The target was the bacillithiol system redox-active protein YtxJ.

Target sequence: MAQYREIDSIEQWNEALKGSTERPLVVFKHSTTCPVSANAHREFQEYLDSNAREDADYVLVKVIESRPVSNQIAEDTAVTHASPQILLVQNKEKVWTTSHWAITKEHITAVLD

Starting nanobody, numbered sequentially along its chain: EVQLLESGGGEVQPGGSLRLSCAASGFTLSDYIMSWYRQAPGKQREWVSTIKDSGRTYYAESVKGRFTISRDNAKNTLYLQMSSLRAEDTAVYYCARGDSVRIRGLLRPAQEVWGQGTLVTVKP

The two are predicted to dock like this:
Amino acid sequence: MAQYREIDSIEQWNEALKGSTERPLVVFKHSTTCPVSANAHREFQEYLDSNAREDADYVLVKVIESRPVSNQIAEDTAVTHASPQILLVQNKEKVWTTSHWAITKEHITAVLD
Amino acid sequence: EVQLLESGGGEVQPGGSLRLSCAASGFTLSDYIMSWYRQAPGKQREWVSTIKDSGRTYYAESVKGRFTISRDNAKNTLYLQMSSLRAEDTAVYYCARGDSVRIRGLLRPAQEVWGQGTLVTVKP
């Protein structure tokens, strides 16, 4: 079982990104007013509650409330913004991303396992 | 040139079966994480199934028990055996090489490659 932490500042993002050189970083971009994002968030939480890797770091960013952070993530990873969106980052590089209805606990498990 | 070519789509009655094929060229399919996705008209693409380089398989909850992903390494071909088909399975199905590859235990970026898709229609 693992937990995510919410990030809402560029400084928090920079720290998470730097940490990706030592541990895999999972970034979840969440839109709090979108039903598709609510579904993806539930799927992400179910993954964290069941078979989540404990050797990875998990962060969530609210894309409307923390727009500057969301924009910086897209720039630093070179991944066009979407929400909901999940990214796996290693060594400051995106190594996997998906979005919308493809965000399921089974898909996250398949990639991270 | 890296290519994925899907085939085997068609029209089928509810409860029927189809086998989709995805011929890979320009790379060794078994070295990569391979997946099937689908996109229904007016909807966003969704993940269906994955087979990892190790041979382990994973399925979306909506298809678990009805679909089977497999590969034939000698033919460099990925398959999706679909059974107990329902109207909600109607979609264009895409084969994809994932955007990551495992090298010496380390997950590394790889170029994602998509096929052109094959249409599956389940009629009443």

All structures and binding outcomes below were computational estimates, and none was measured in an experiment.

## Variant 1

Together, the binder replacements Tyr59Asn, Asp99Asn and Leu107Asp were predicted to be harmless but no help, so the starting design remained the template, the best design so far. In CDR3, Asp99 had formed a salt bridge with target Lys94, packed against Trp96 and hydrogen-bonded to the Thr97 backbone, whereas Asn99 held no stable contact. Positions 59 and 107 stayed peripheral. A new hydrogen bond from binder Tyr37 to target His107 may have offset the loss.

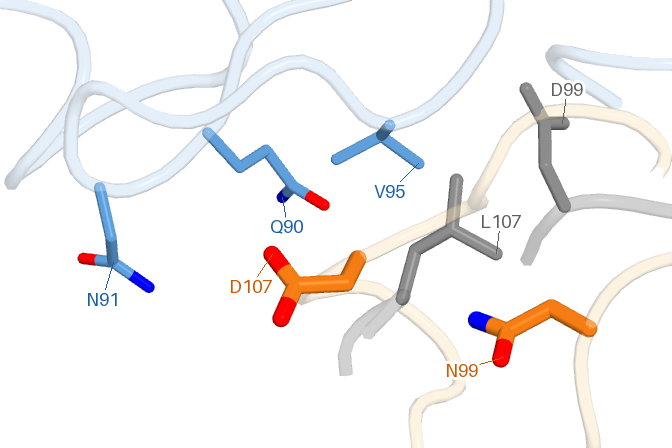
Asp99Asn and Leu107Asp near target Gln90, Asn91 and Val95, with the old binder laid onto the new pose (old side chains gray, new ones orange, target residues blue). Here and below, any dashes link polar atoms that lie close in one sampled model; a bond that most other predictions lack is treated as absent in the text.

## Variant 2

With Lys52Leu, Leu107Ile and Pro109Ala, the nanobody was predicted to bind more weakly, and it could not be placed reliably on the target. In the template, CDR2 Lys52 hydrogen-bonded to the backbone of target Ala110 and Asp113, and CDR3 Pro109 rested against target Glu93 and Val95. Losing the lysine's amino group or the rigid proline ring may have mattered, but neither was tested alone.

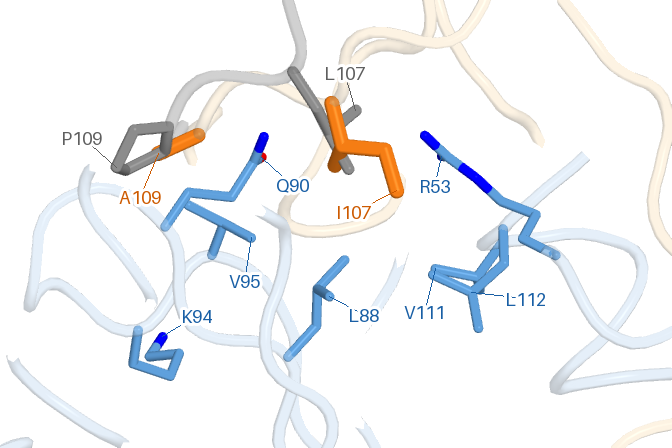
Leu107Ile and Pro109Ala, with target residues including Gln90, Lys94 and Val95.

## Variant 3

Arg102Tyr made the modelled interaction much stronger and was carried into the template. Neither the flexible, positive arginine nor the aromatic tyrosine made a persistent target contact from this CDR3 position, so the contacts did not explain the gain.

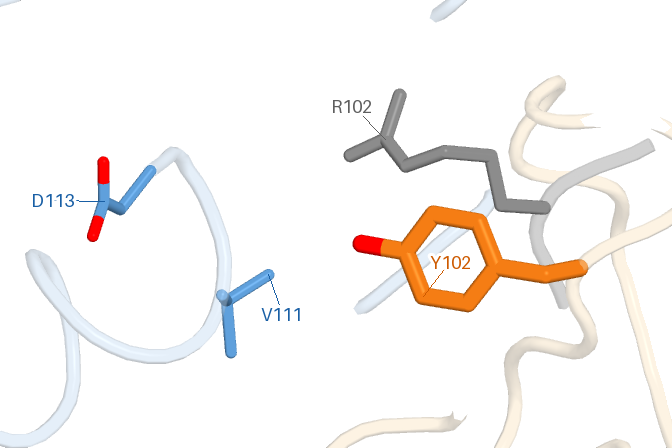
Arg102Tyr, shown with target Val111 and Asp113.

## Variant 4

Ser100Asp was predicted to be very harmful. This CDR3 serine had hydrogen-bonded to the backbone of target Val95, and the variant had no dependable binding pose. A carboxylate may have been poorly tolerated beside the target's nonpolar Val95, Trp96 and Val111.

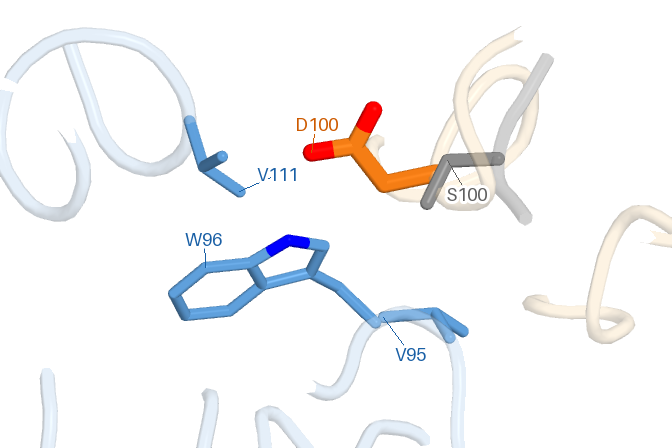
Ser100Asp laid onto the earlier design's pose, with target Val95, Trp96 and Val111.

## Variant 5

The modelled interface deteriorated sharply with Tyr58Phe, leaving the binder's placement uncertain. Tyr58 in CDR2 had packed against target Thr109, Ala110 and Asp113 and hydrogen-bonded to Asp113. Phenylalanine kept the ring and lacked only the hydroxyl, which suggested that this hydrogen bond was important.

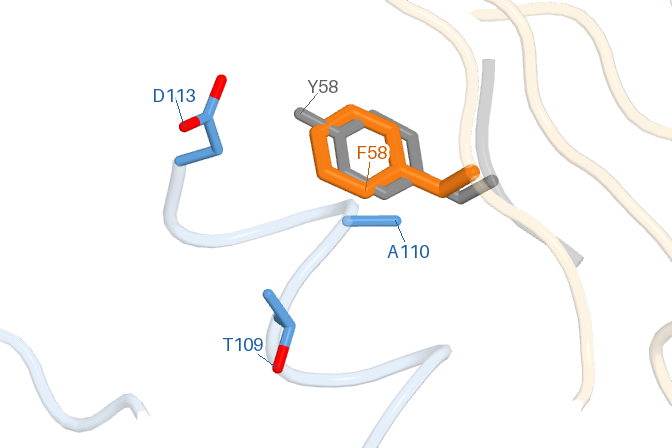
Tyr58Phe beside target Thr109, Ala110 and Asp113.

## Variant 6

Ile33Leu, in CDR1, was predicted to bind much more tightly and became the new template. Isoleucine had made no lasting target contact, while leucine just reached target Val111. Moving the side-chain branch outward may have suited this nonpolar spot, although so light a contact hardly accounted for the size of the gain.

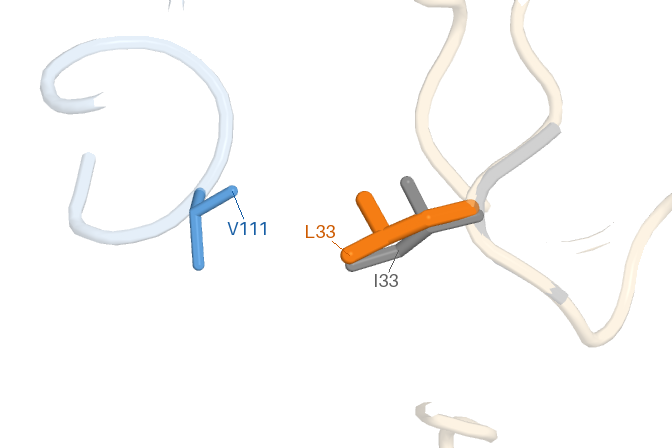
Ile33Leu next to target Val111.

## Variant 7

The combination of Tyr58Asn, Leu107Ile and Arg108Lys was far inferior by the score and gave no trustworthy pose. Binder Leu107 had packed against target Val95, which Arg108 only grazed. Asn58 lacked the ring and reach that tyrosine had used at target Thr109, Ala110 and Asp113. Variant 5 made that a plausible cause, though the CDR3 replacements could have contributed.

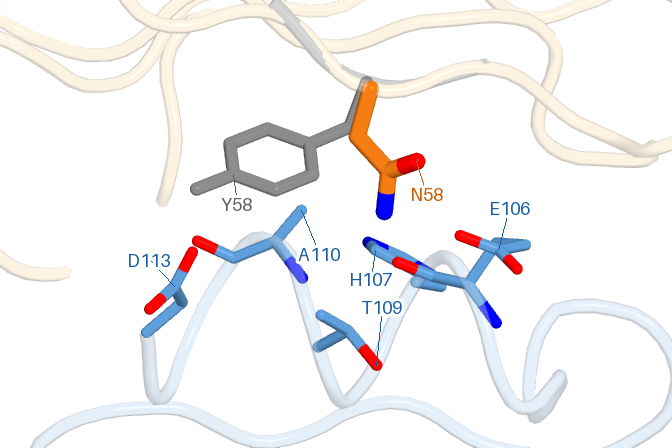
Tyr58Asn laid onto the earlier design's pose, with target residues including Thr109, Ala110 and Asp113.

## Variant 8

With Ser100Val, the modelled interaction became much weaker. Valine packed against target Val95 and Trp96 but gave up the serine's hydrogen bond to the Val95 backbone. Binder Tyr102 also took over from Lys52 in bonding to the target Val111 backbone. In this loop, the added nonpolar contact apparently did not repay what was lost.

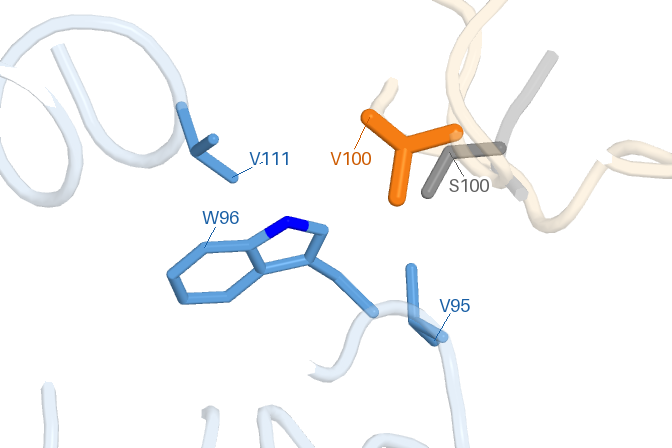
Ser100Val among target Val95, Trp96 and Val111.

## Variant 9

A variant carrying Asp99Glu, Tyr102Leu and Pro109Ala was predicted to bind far more weakly. Glu99 kept the salt bridge to target Lys94 but lost the bond to the Thr97 backbone. Ala109 only brushed target Glu93 and Val95, where proline had packed, and Leu102 scarcely reached target Val111. A salt bridge between binder Lys64 and target Glu106 also disappeared, and no single loss could be blamed.

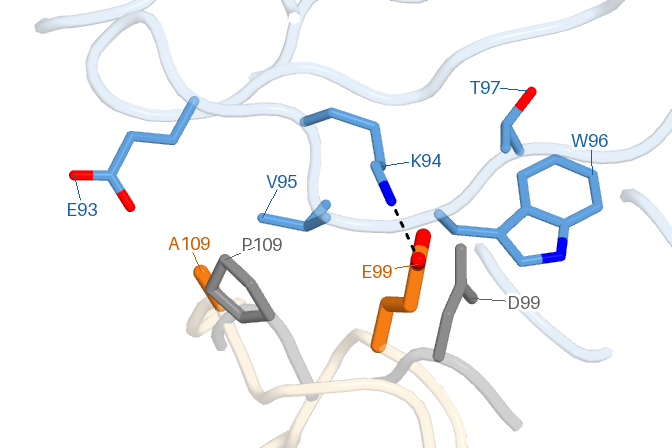
Asp99Glu and Pro109Ala along target Glu93 to Thr97.

## Variant 10

Asp99Glu alone was also predicted to be very harmful. Glutamate retained the salt bridge to target Lys94, the packing against Trp96 and the bond to the Thr97 backbone, so the contacts offered no clear explanation. Its extra methylene may have strained the loop against the target strand.

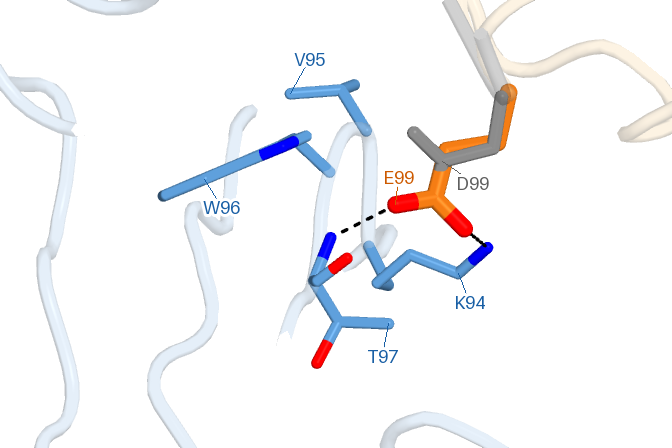
Asp99Glu with target Lys94, Val95, Trp96 and Thr97.

## Variant 11

Lys52Thr, Gly98Glu and Ser100Ala left the modelled interaction about as strong as before and were not kept. The short Thr52 lost the lysine's hydrogen bonds to the backbone of target Ala110, Val111 and Asp113. Ala100 traded a hydrogen bond for packing against target Val95 and Trp96. In CDR3, Glu98 hydrogen-bonded to target His107, where glycine had made no stable contact. Gains and losses seemed to cancel.

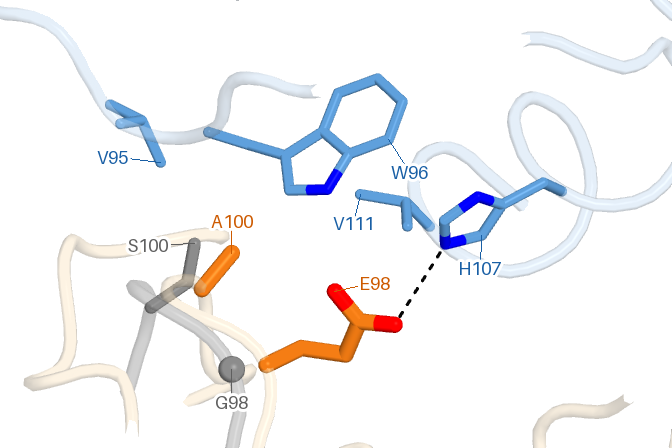
Ser100Ala and Gly98Glu with target Val95, Trp96, His107 and Val111.

## Variant 12

By the score, Asp99Thr was far inferior to the template. Threonine still bonded to the backbone of target Thr97, but the Lys94 salt bridge and Trp96 packing were gone. The hydrogen bond alone appeared insufficient.

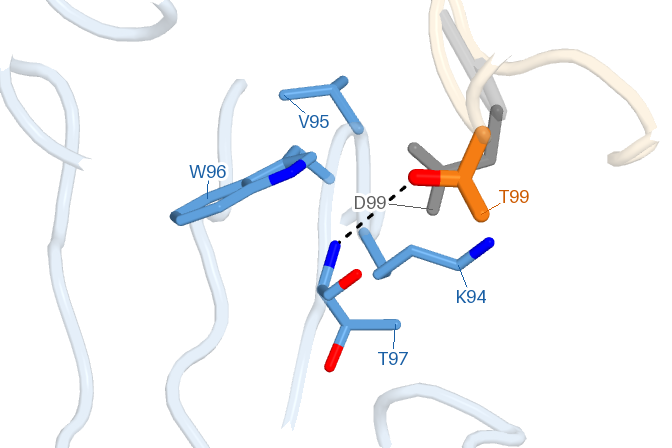
Asp99Thr beside target Lys94 to Thr97.

## Variant 13

Arg108Phe was predicted to be harmless, with no gain, and the template was unchanged. Both side chains only skimmed target Val95, consistent with a peripheral CDR3 position that accepted either a charge or an aromatic ring.

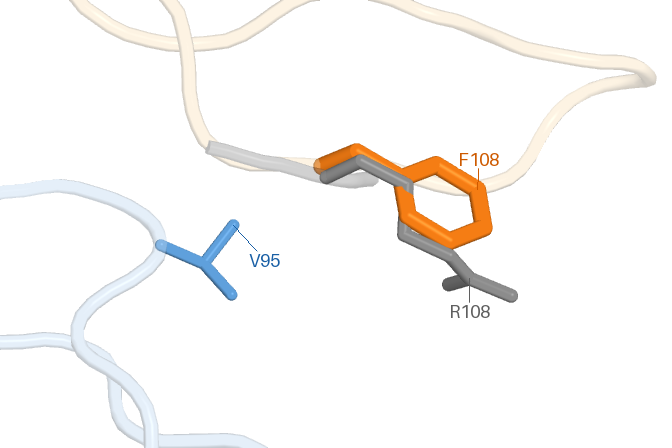
Arg108Phe near target Val95.

## Variant 14

Asp99Ser caused the modelled interface to deteriorate greatly. The small, neutral serine made only glancing contacts along target Lys94 to Thr97, and binder Lys64 lost its salt bridge to target Glu106. Nothing seemed to compensate for the aspartate's missing interactions.

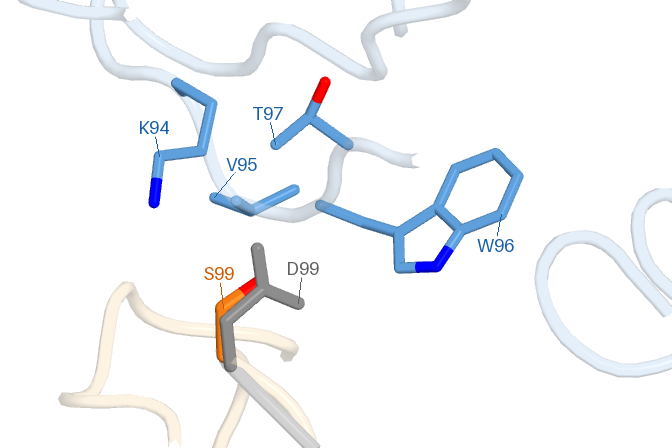
Asp99Ser alongside target Lys94 to Thr97.

## Variant 15

Combining Lys52Gly, Tyr102Ser and Leu107Ile gave much weaker predicted binding, with no reliable arrangement of the complex. Glycine removed the side chain that had bonded to the backbone at the target's C-terminal end, and serine displaced the tyrosine favored in variant 3. Isoleucine altered a side chain that had packed against target Val95. Their effects could not be separated.

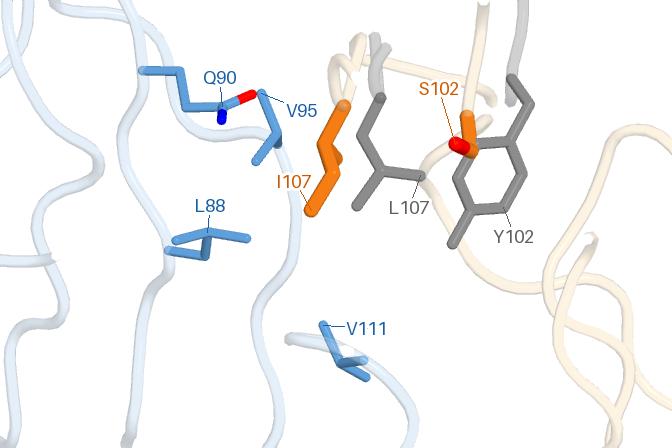
Leu107Ile and Tyr102Ser with target Leu88, Gln90, Val95 and Val111.

## Variant 16

Tyr59Asp, Asp99Arg and Leu107Tyr together weakened the modelled interaction greatly. Arg99 packed against target Val95 but made none of the aspartate's contacts, and its positive charge probably suited target Lys94 poorly. Tyr107 lost the leucine's packing against Val95. Binder Ser100 also lost its hydrogen bond to that residue, and framework Gln44 its packing against target Trp101.

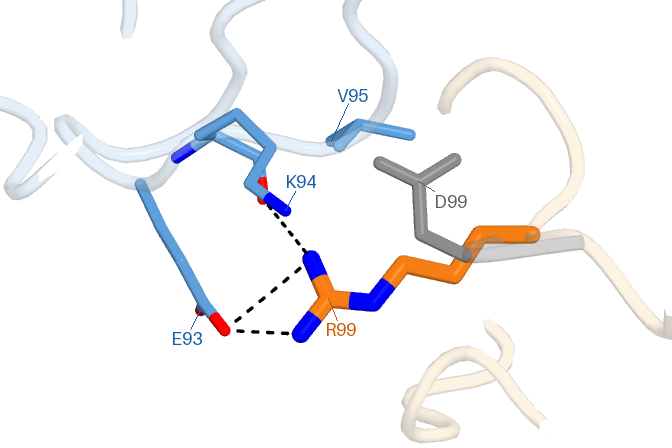
Asp99Arg with target Glu93, Lys94 and Val95, the old binder laid onto the new pose.

## Variant 17

With Gly98Glu, Asp99Gly and Ser100Val, the nanobody was predicted to bind more tightly, and all three replacements were kept. Glu98 hydrogen-bonded to target His107, Gly99 gave up the aspartate's contacts, and Val100 exchanged the serine's hydrogen bond for packing against target Trp96 and Val111. Framework Glu46 and Trp47 gained contacts with target Trp101 and Thr104, respectively.

Since Ser100Val alone had been predicted to be very harmful, context evidently mattered. A flexible glycine at 99 may have let valine settle toward target Val111 while Glu98 supplied another polar anchor, but the gain belonged to the set.

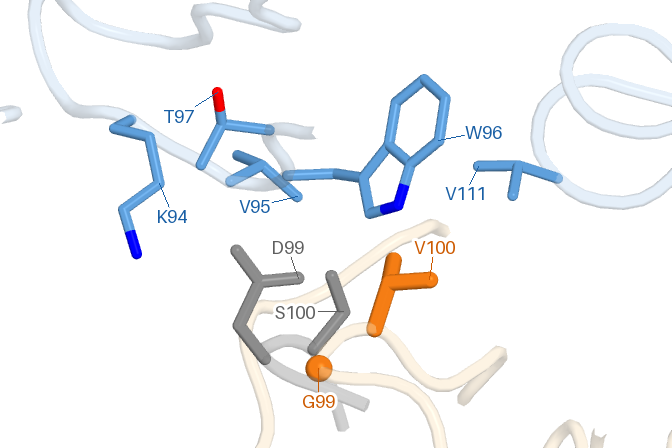
Asp99Gly and Ser100Val with target Lys94 to Thr97 and Val111.

## What the predictions favored

Variant 17 was the best design overall and was predicted to bind far more tightly than the start. It carried Ile33Leu, Gly98Glu, Asp99Gly, Ser100Val and Arg102Tyr, and its interface was modelled with confidence.

Final sequence: EVQLLESGGGEVQPGGSLRLSCAASGFTLSDYLMSWYRQAPGKQREWVSTIKDSGRTYYAESVKGRFTISRDNAKNTLYLQMSSLRAEDTAVYYCAREGVVYIRGLLRPAQEVWGQGTLVTVKP

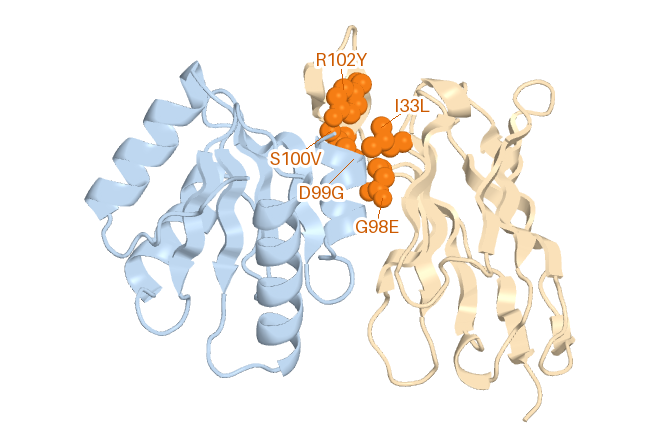
The whole final complex, with the target pale blue, the binder pale orange and side chains that differ from the start as orange spheres.

At the target's C-terminal helix and tail, the predictions favored nonpolar packing combined with hydrogen-bond donors. Binder Leu33 lay against Val111, Lys52 bonded to the Ala110 and Asp113 backbone, and Tyr58 and the positive Arg56 both engaged Asp113. In the final model, binder Tyr102 also bonded to the backbone of target Val111, Leu112 and Asp113. The framework aromatics Tyr37 and Trp47 covered target His107, while Gln44 and Glu46 met target Trp101.

Along the target's Lys94 to Trp96 strand, the predictions favored treating binder positions 98 to 100 as a unit. Glu98, Gly99 and Val100 did best, supported by Pro109 against target Val95. The changes to avoid were removing the Tyr58 hydroxyl, putting aspartate at 100, and replacing Asp99 or Ser100 without compensating changes elsewhere in the binder.